# Reading a minibinder interface on a DUF7691 protein

The surface this binder covers belongs to a DUF7691 domain-containing protein from Posidoniimonas. It runs from the start of the target chain, across strands and loops with exposed hydrophobic side chains, to helices and loops rich in aspartate and glutamate. The binder is a 73-residue helical miniprotein that meets this surface mainly with its first two helices.

Target sequence: MSYVLTAYVVDIDALSKAVGSGDEQLVTRVIESAPEEFDEDDLDDDELSLAAALRELVMAGTQSAPESEDDAHQYGYALQSLCRCLGDELLPEMWAGVRWEAVEDCGLEELLTESGPPVPLPENDDFPSIGHLKRGEIDKAIAAARKRLTKTVDEDIEDLLDEYIDWLEAGRTAHLDMVFFYA

Starting binder: GDLERFEELMFRWMEELLEKYEEFRFHGRKHRRRFRRYLRRILRYFQAYAERDGSYRPAVQEAIEQFREMLRQ

Predicted structure:
Amino acid sequence: MSYVLTAYVVDIDALSKAVGSGDEQLVTRVIESAPEEFDEDDLDDDELSLAAALRELVMAGTQSAPESEDDAHQYGYALQSLCRCLGDELLPEMWAGVRWEAVEDCGLEELLTESGPPVPLPENDDFPSIGHLKRGEIDKAIAAARKRLTKTVDEDIEDLLDEYIDWLEAGRTAHLDMVFFYA
Amino acid sequence: GDLERFEELMFRWMEELLEKYEEFRFHGRKHRRRFRRYLRRILRYFQAYAERDGSYRPAVQEAIEQFREMLRQ
């Protein structure tokens, strides 16, 4: 199955301060900036909505366990919405539909499975897969991606690496951090 | 050109999404809810691409309409 890799250029310290801040105006701003993302018309009464997960994340932080383990994934998506509002979303073109094998072939497996979210979230064994790079790590990531680009003969992998490098360079130029979501 | 490559990727992605929809529509609500979120995200990206690269708007508009129909199901 194919999924989307999306990157955000963001200040992780600002993100960390927003989580658990009690800032109700931020919750409203995130929702109003992309209301269609929060339109979940067919929720059962016992399902955690994205808006509710966002509110919990901003108002209380992430130390509360979700009522259901099936709802833990909503905090990852809520974090993504927060990154979109507090930072700059780098819209995918080549990364807009890739299988996990392409993630591995580009060398991004460790990013998405080991670095994890830049702020604590409830444990989640489902999508989104989340990774991050602090601004001091971006130069090393660019070097690694360029090295892999010299070794691949697969044109699709080359295109993916080129886009990833462009994203990393945007983060470096902005002097900010980066957060990645695979979903 | 680059525009033709981009359009080809968008339509390949749409075909894969339609196949996933057929696979998941008989699964539980969790799978359908996750699929619908995924579809809403992709619809937003297609709309952003259409605003940026309007030279292929008819084909992108057709894809957007197909995704909207899937959301109504």

Nothing here is measured: every structure and every effect on binding is a model's prediction. Each trial makes one or more substitutions in the parent sequence, the best design up to that point, and is compared with it.

## 1. R37W

Does R37W leave the binder holding the target better or worse than the parent sequence?

Prediction: Neither; binding looks about equal.

Arg37, on binder helix 2, forms a salt bridge with the target's Glu40, hydrogen-bonds to Gln74 and lies against Tyr77. Tryptophan gives up the polar contacts, keeps Tyr77 and reaches the target's Leu50. Added hydrophobic contact may offset the lost charge pairing. The parent keeps arginine.

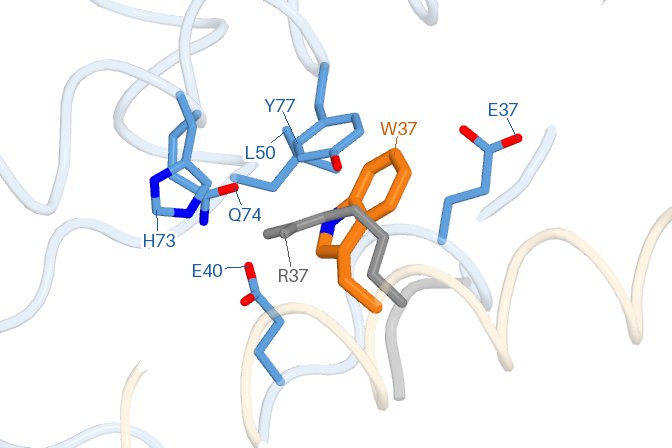
R37W near the target's Glu40, Leu50, Gln74 and Tyr77, with the old side chain gray, the new one orange and target residues blue. Dashes in these pictures mark polar contacts in a single prediction; the text goes by what most predictions agree on, which may be fewer bonds.

## 2. F6M

Which tag fits the F6M variant: better, worse or tie?

Prediction: Tie.

Phe6, on binder helix 1, rests against the target's Glu93, while methionine finds no lasting partner. The binder's Arg5 also loses its salt bridges to the target's Asp156 and Asp159. These contacts seem to contribute little, and the parent is unchanged.

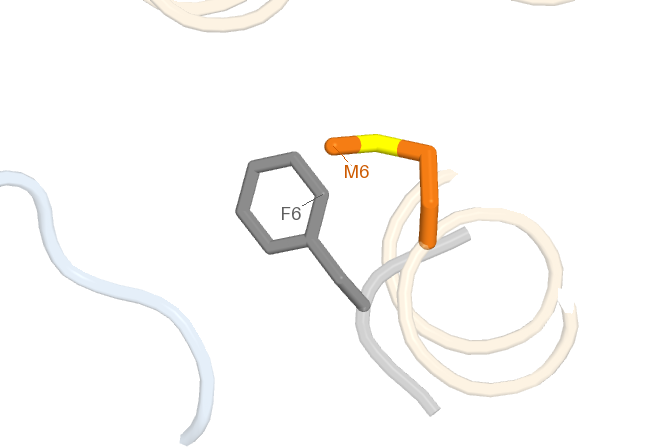
F6M, with the old binder overlaid on the new pose and no target residue close enough to draw.

## 3. R37Q and Y38F

Does binding survive R37Q and Y38F intact?

Prediction: Yes, and it improves greatly.

On binder helix 2, Gln37 drops the salt bridge to the target's Glu40 but hydrogen-bonds to His73 and Gln74 and stays against Tyr77. Next door, removing the tyrosine hydroxyl leaves Phe38 touching the target's Tyr3 and Ala183, with Met1 replacing Val4 as a neighbour.

A neutral amide may suit the polar site, and a plain ring the greasy one, but neither substitution is tested alone, so the credit cannot be divided. Both enter the parent sequence.

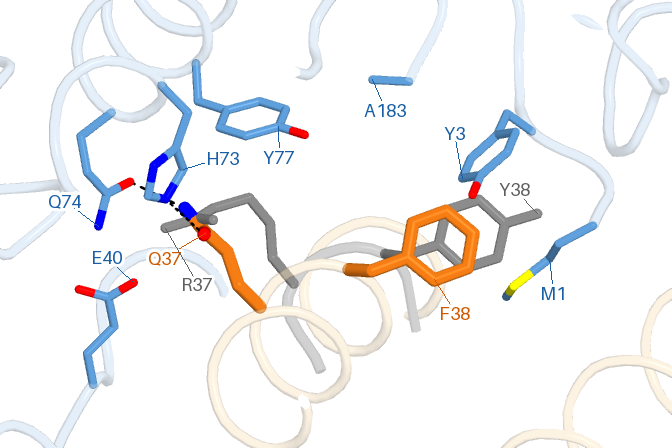
R37Q and Y38F among the target's Met1, Tyr3, Glu40, His73, Gln74, Tyr77 and Ala183.

## 4. R29K

Is it true that R29K would leave binding unaffected?

Prediction: Yes, essentially unaffected.

Arg29, early in binder helix 2, pairs with the target's Asp44 and Glu47 and hydrogen-bonds to the backbone of Asp42. Lysine keeps only the Asp44 salt bridge. A positive charge beside this acidic loop may be enough, even without arginine's wider hydrogen bonding. The parent retains Arg29.

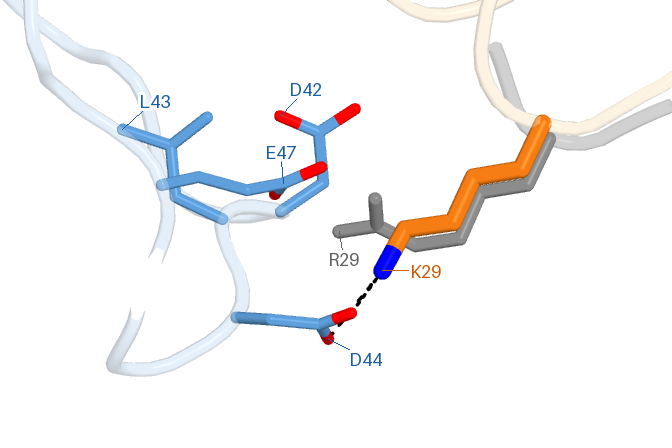
R29K beside the target's Asp42, Leu43, Asp44 and Glu47.

## 5. R41I and R68Q

Would you expect R41I with R68Q to help the binder engage the target?

Prediction: No, they should hinder engagement severely.

Arg41, on binder helix 2, lies along the target's Glu37 and Tyr77 and hydrogen-bonds to Gln80. Arg68, on helix 3, forms a salt bridge with the target's Glu36. The variant docks differently, with Ile41 against the target's Pro92 and Gln68 without a steady partner. Removing positive charge from an acidic face plausibly unsettles the binder, though either substitution could be responsible. Both are discarded.

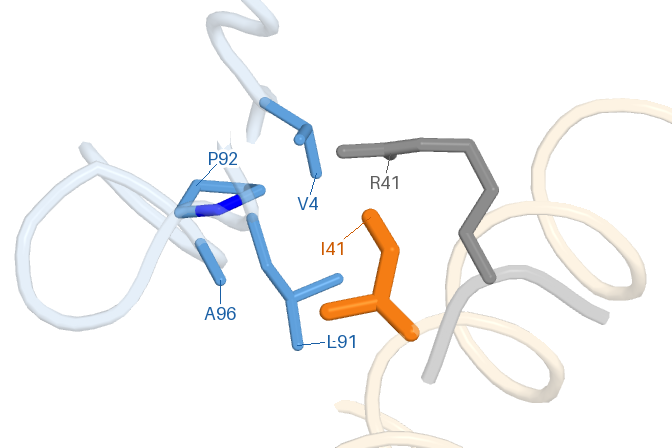
R41I near the target's Val4, Leu91, Pro92 and Ala96, with the old binder overlaid on the new pose.

## 6. L43H

How would you summarise the effect of L43H on binding?

Prediction: Sharply reduced binding.

Leucine and histidine at this helix 2 position both merely graze the target's Glu36, so direct contacts do not explain the result. The binder moves on the target, and its Arg5 and Phe6 lose contacts. Perhaps leucine supports the binder's own helical bundle in a way that a polar ring cannot. Leu43 stays.

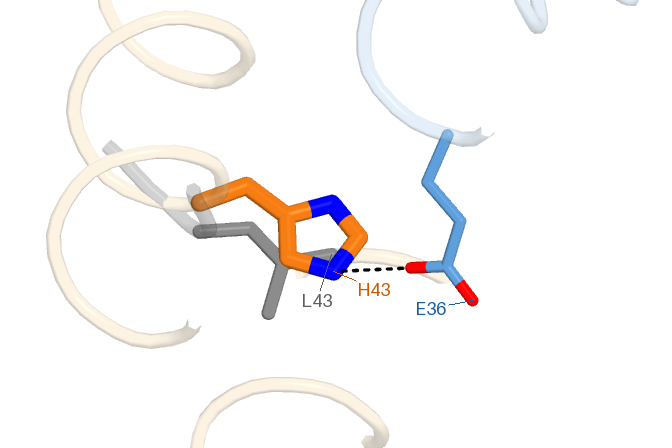
L43H beside the target's Glu36.

## 7. E23F

Is binding better or worse with E23F than with the parent sequence?

Prediction: Neither; it looks about the same.

Neither glutamate nor phenylalanine at this spot on binder helix 1 makes steady contact with the target. Elsewhere, some contacts appear and others vanish. An aromatic ring with nothing to rest against presumably has little to offer, and it is not adopted.

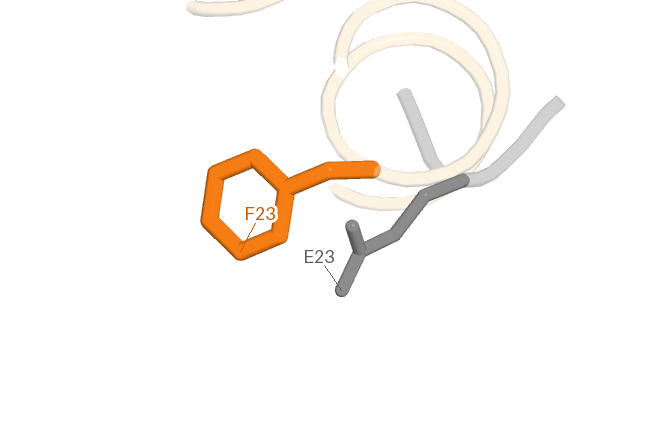
E23F, with no target residue close enough to draw.

## 8. R44E

Should the R44E variant be tagged better, worse or tie?

Prediction: Worse, by a wide margin.

Arg44, on binder helix 2, forms salt bridges with the target's Glu37 and Glu89. It also touches the target's Ala34 and Arg84, despite sharing the latter's charge. With glutamate, the model cannot place the binder reliably, so there are no new contacts to read. Repulsion from the target's glutamates is the likely cause. The parent keeps Arg44.

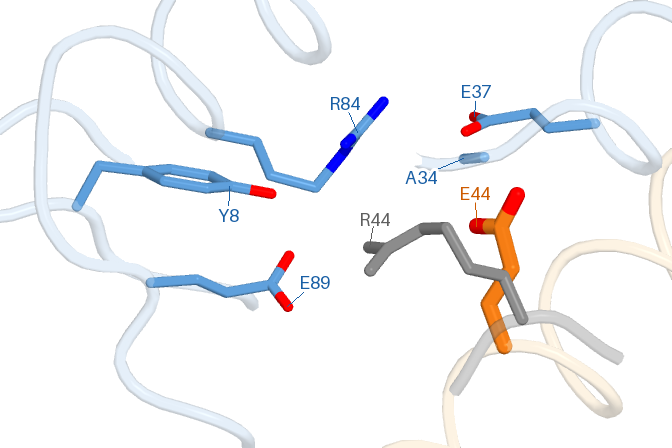
R44E overlaid on the earlier design's pose, near the target's Ala34, Glu37, Arg84 and Glu89.

## 9. R5N and R33Y

Does binding come through R5N and R33Y intact?

Prediction: No, it weakens greatly.

Arg5, on binder helix 1, touches the target's Met94 and pairs with Asp156 and Asp159; asparagine holds none of them. Arg33, on helix 2, pairs with the target's Glu47 and Asp71, lies against Leu43 and hydrogen-bonds to the backbone of Leu48. Tyrosine only leans on the target's Gln74, and the binder slides.

Arg5's salt bridges disappear without apparent cost in trial 2, which casts suspicion on R33Y without proving it responsible. Neither substitution is kept.

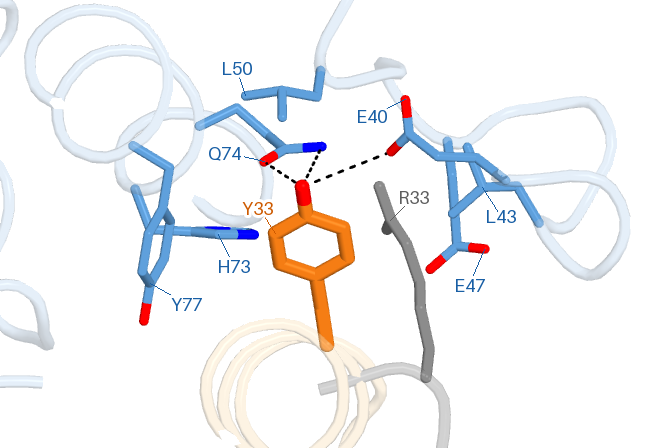
R33Y near the target's Leu43, Glu47, Gln74 and Tyr77.

## 10. R34H

Is it true that R34H would make no difference to binding?

Prediction: No, binding would drop steeply.

Arg34, on binder helix 2, forms a salt bridge with the target's Asp126 and hydrogen-bonds to His73 and the backbone of Asp70. Histidine nestles among the target's His73, Tyr77, Asp126 and Phe127, hydrogen-bonding to Tyr77 and Asp126. It looks well connected, but it is shorter and mostly uncharged, and its new contacts apparently cannot replace arginine's charge and reach. Arg34 remains.

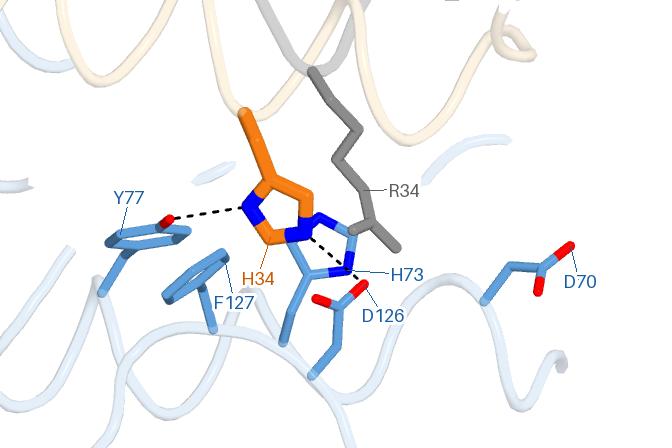
R34H among the target's Asp70, His73, Tyr77, Asp126 and Phe127.

## 11. K20R

Would you expect K20R to help the binder engage the target?

Prediction: Yes, it should help.

Lys20, on binder helix 1, rests against the target's Met1. Arginine instead lies against Tyr3 and hydrogen-bonds to the backbone of Ala183, the last residue of the target sequence. Its flat guanidinium group may be better suited to meeting an aromatic ring while donating a hydrogen bond. The binder also resettles, with its Arg5 moving from the target's Asp156 and Asp159 to Glu93, so the benefit may not be purely local. K20R joins the parent sequence.

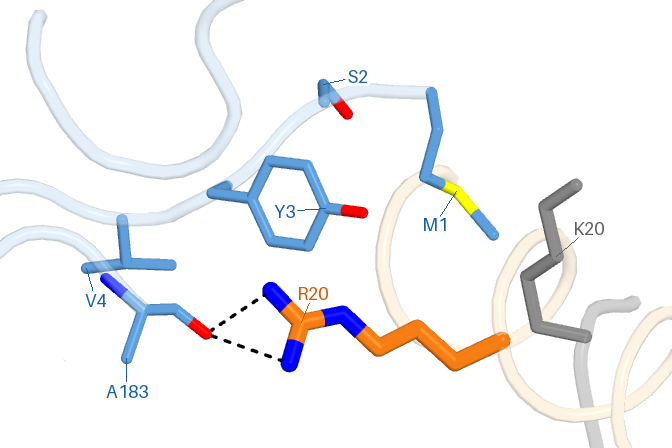
K20R near the target's Met1, Ser2, Tyr3 and Ala183, with the old binder overlaid on the new pose.

## 12. E16V

What, in short, does E16V do to binding?

Prediction: It enhances binding.

Glu16, on binder helix 1, touches and hydrogen-bonds to the target's Ser2. Valine only brushes Ser2 and Gly97, and the binder's Glu19 loses a hydrogen bond to Ser2 as well. These contacts do not account for the gain. One possibility is that a small neutral residue avoids the cost of holding a negative charge against an acidic target. E16V is carried forward.

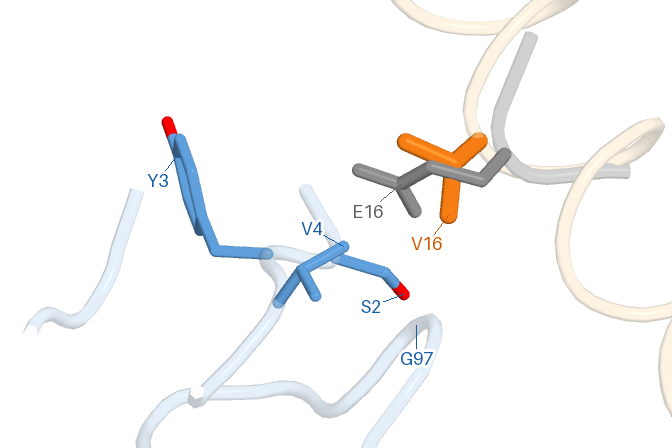
E16V near the target's Ser2, Tyr3, Val4 and Gly97.

## 13. R29K and R44H

Do R29K and R44H leave binding better or worse than in the parent sequence?

Prediction: Worse.

Of the binder's two helix 2 residues, Lys29 again keeps a salt bridge only with the target's Asp44. His44 touches the target's Arg84 and hydrogen-bonds to Glu89, but the salt bridges to Glu37 and Glu89 are gone. Since R29K alone ties in an earlier parent, R44H is the likelier cause. This fits trial 8, with removal of the charge appearing less harmful than its reversal. Both arginines stay.

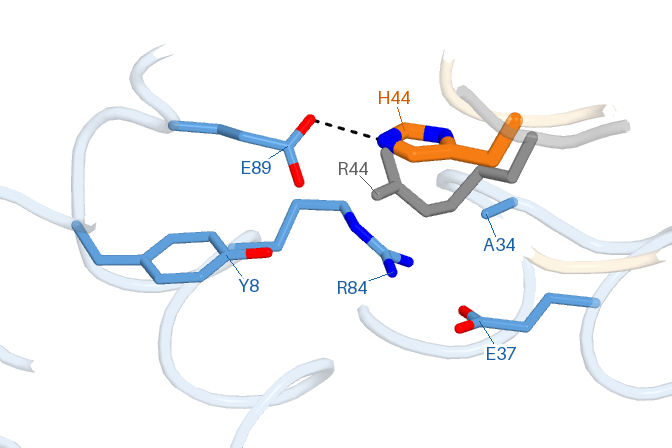
R44H near the target's Ala34, Glu37, Arg84 and Glu89.

## 14. W13F

Which tag belongs on the W13F variant: better, worse or tie?

Prediction: Worse, and markedly so.

Trp13, on binder helix 1, sits against the target's Val4 and Ala96. Phenylalanine touches the same residues, so the identity of its partners does not explain the drop. The larger indole may fill this hydrophobic patch more completely. The binder's Arg12, Gln47 and Arg52 also lose contacts, hinting at a looser fit overall. The parent keeps tryptophan.

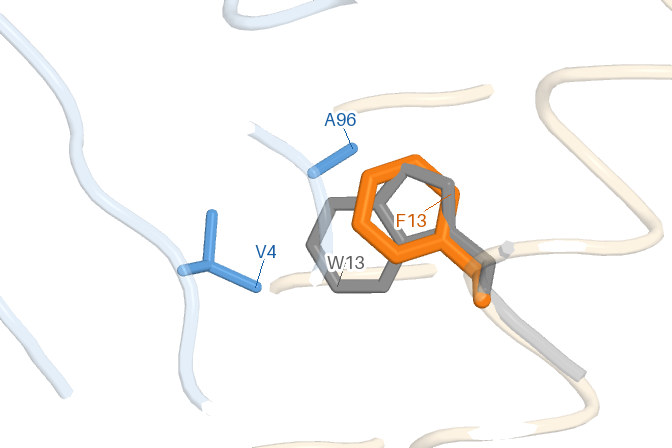
W13F against the target's Val4 and Ala96.

## 15. R12Q and Q47E

Does binding survive R12Q and Q47E intact?

Prediction: No, it weakens.

Arg12, on binder helix 1, stretches over the target's Met94 and Ala96. Glutamine loses Met94 but stays against Ala96 and hydrogen-bonds to its backbone. On helix 2, Gln47 hydrogen-bonds to the target's Glu36, whereas glutamate makes no lasting contact and may be repelled. Both substitutions make the binder more negative, and their effects cannot be separated. Neither is kept.

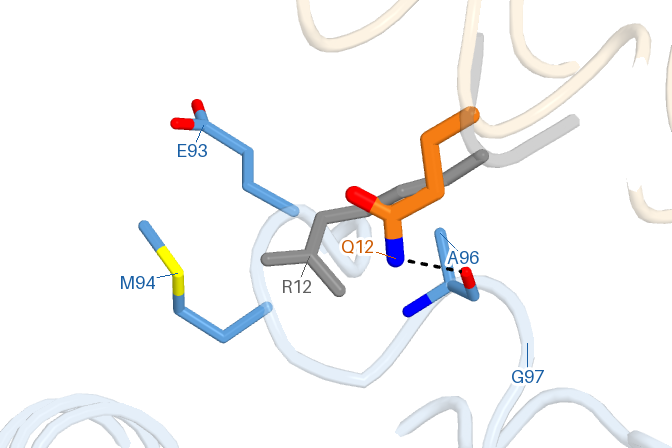
R12Q near the target's Glu93, Met94, Ala96 and Gly97.

## What this target wants from a binder

The best design is the one from trial 12, carrying E16V, K20R, R37Q and Y38F. It is predicted to bind far better than the starting binder, with a confidently modelled interface.

Final binder: GDLERFEELMFRWMEVLLERYEEFRFHGRKHRRRFRQFLRRILRYFQAYAERDGSYRPAVQEAIEQFREMLRQ

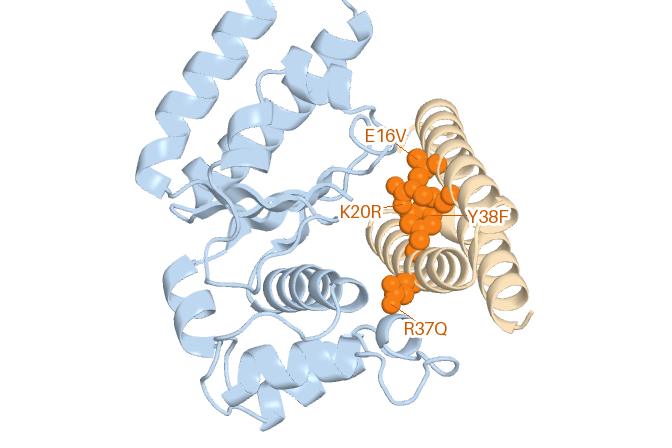
The final complex, with the target pale blue, the binder pale orange and side chains that differ from the start shown as orange spheres.

On binder helix 2, the predictions favor long, positively charged side chains facing the target's acids. The clearest cases are Arg44, between the target's Glu37 and Glu89, and Arg34, at Asp126. Arg33, Arg41 and helix 3's Arg68 look worth keeping too, although they are tested only in paired substitutions. Position 29 accepts lysine, and position 37 need not be charged: glutamine there is favored together with Phe38. The binder's Tyr45 and Tyr49 cover the target's Leu91 but remain untested.

On helix 1, the predictions favor a large aromatic, Trp13, over the target's Val4 and Ala96. They also prefer arginine at position 20, beside the target's Tyr3 and Ala183, and valine over glutamate at position 16. Positions 6 and 23 tolerate the substitutions tried.

The same predictions argue against placing acids opposite the target's glutamates, trading Arg34 or Arg44 for histidine, or shrinking Trp13. They also warn against making the binder's Leu43 polar, even though it has almost no contact with the target.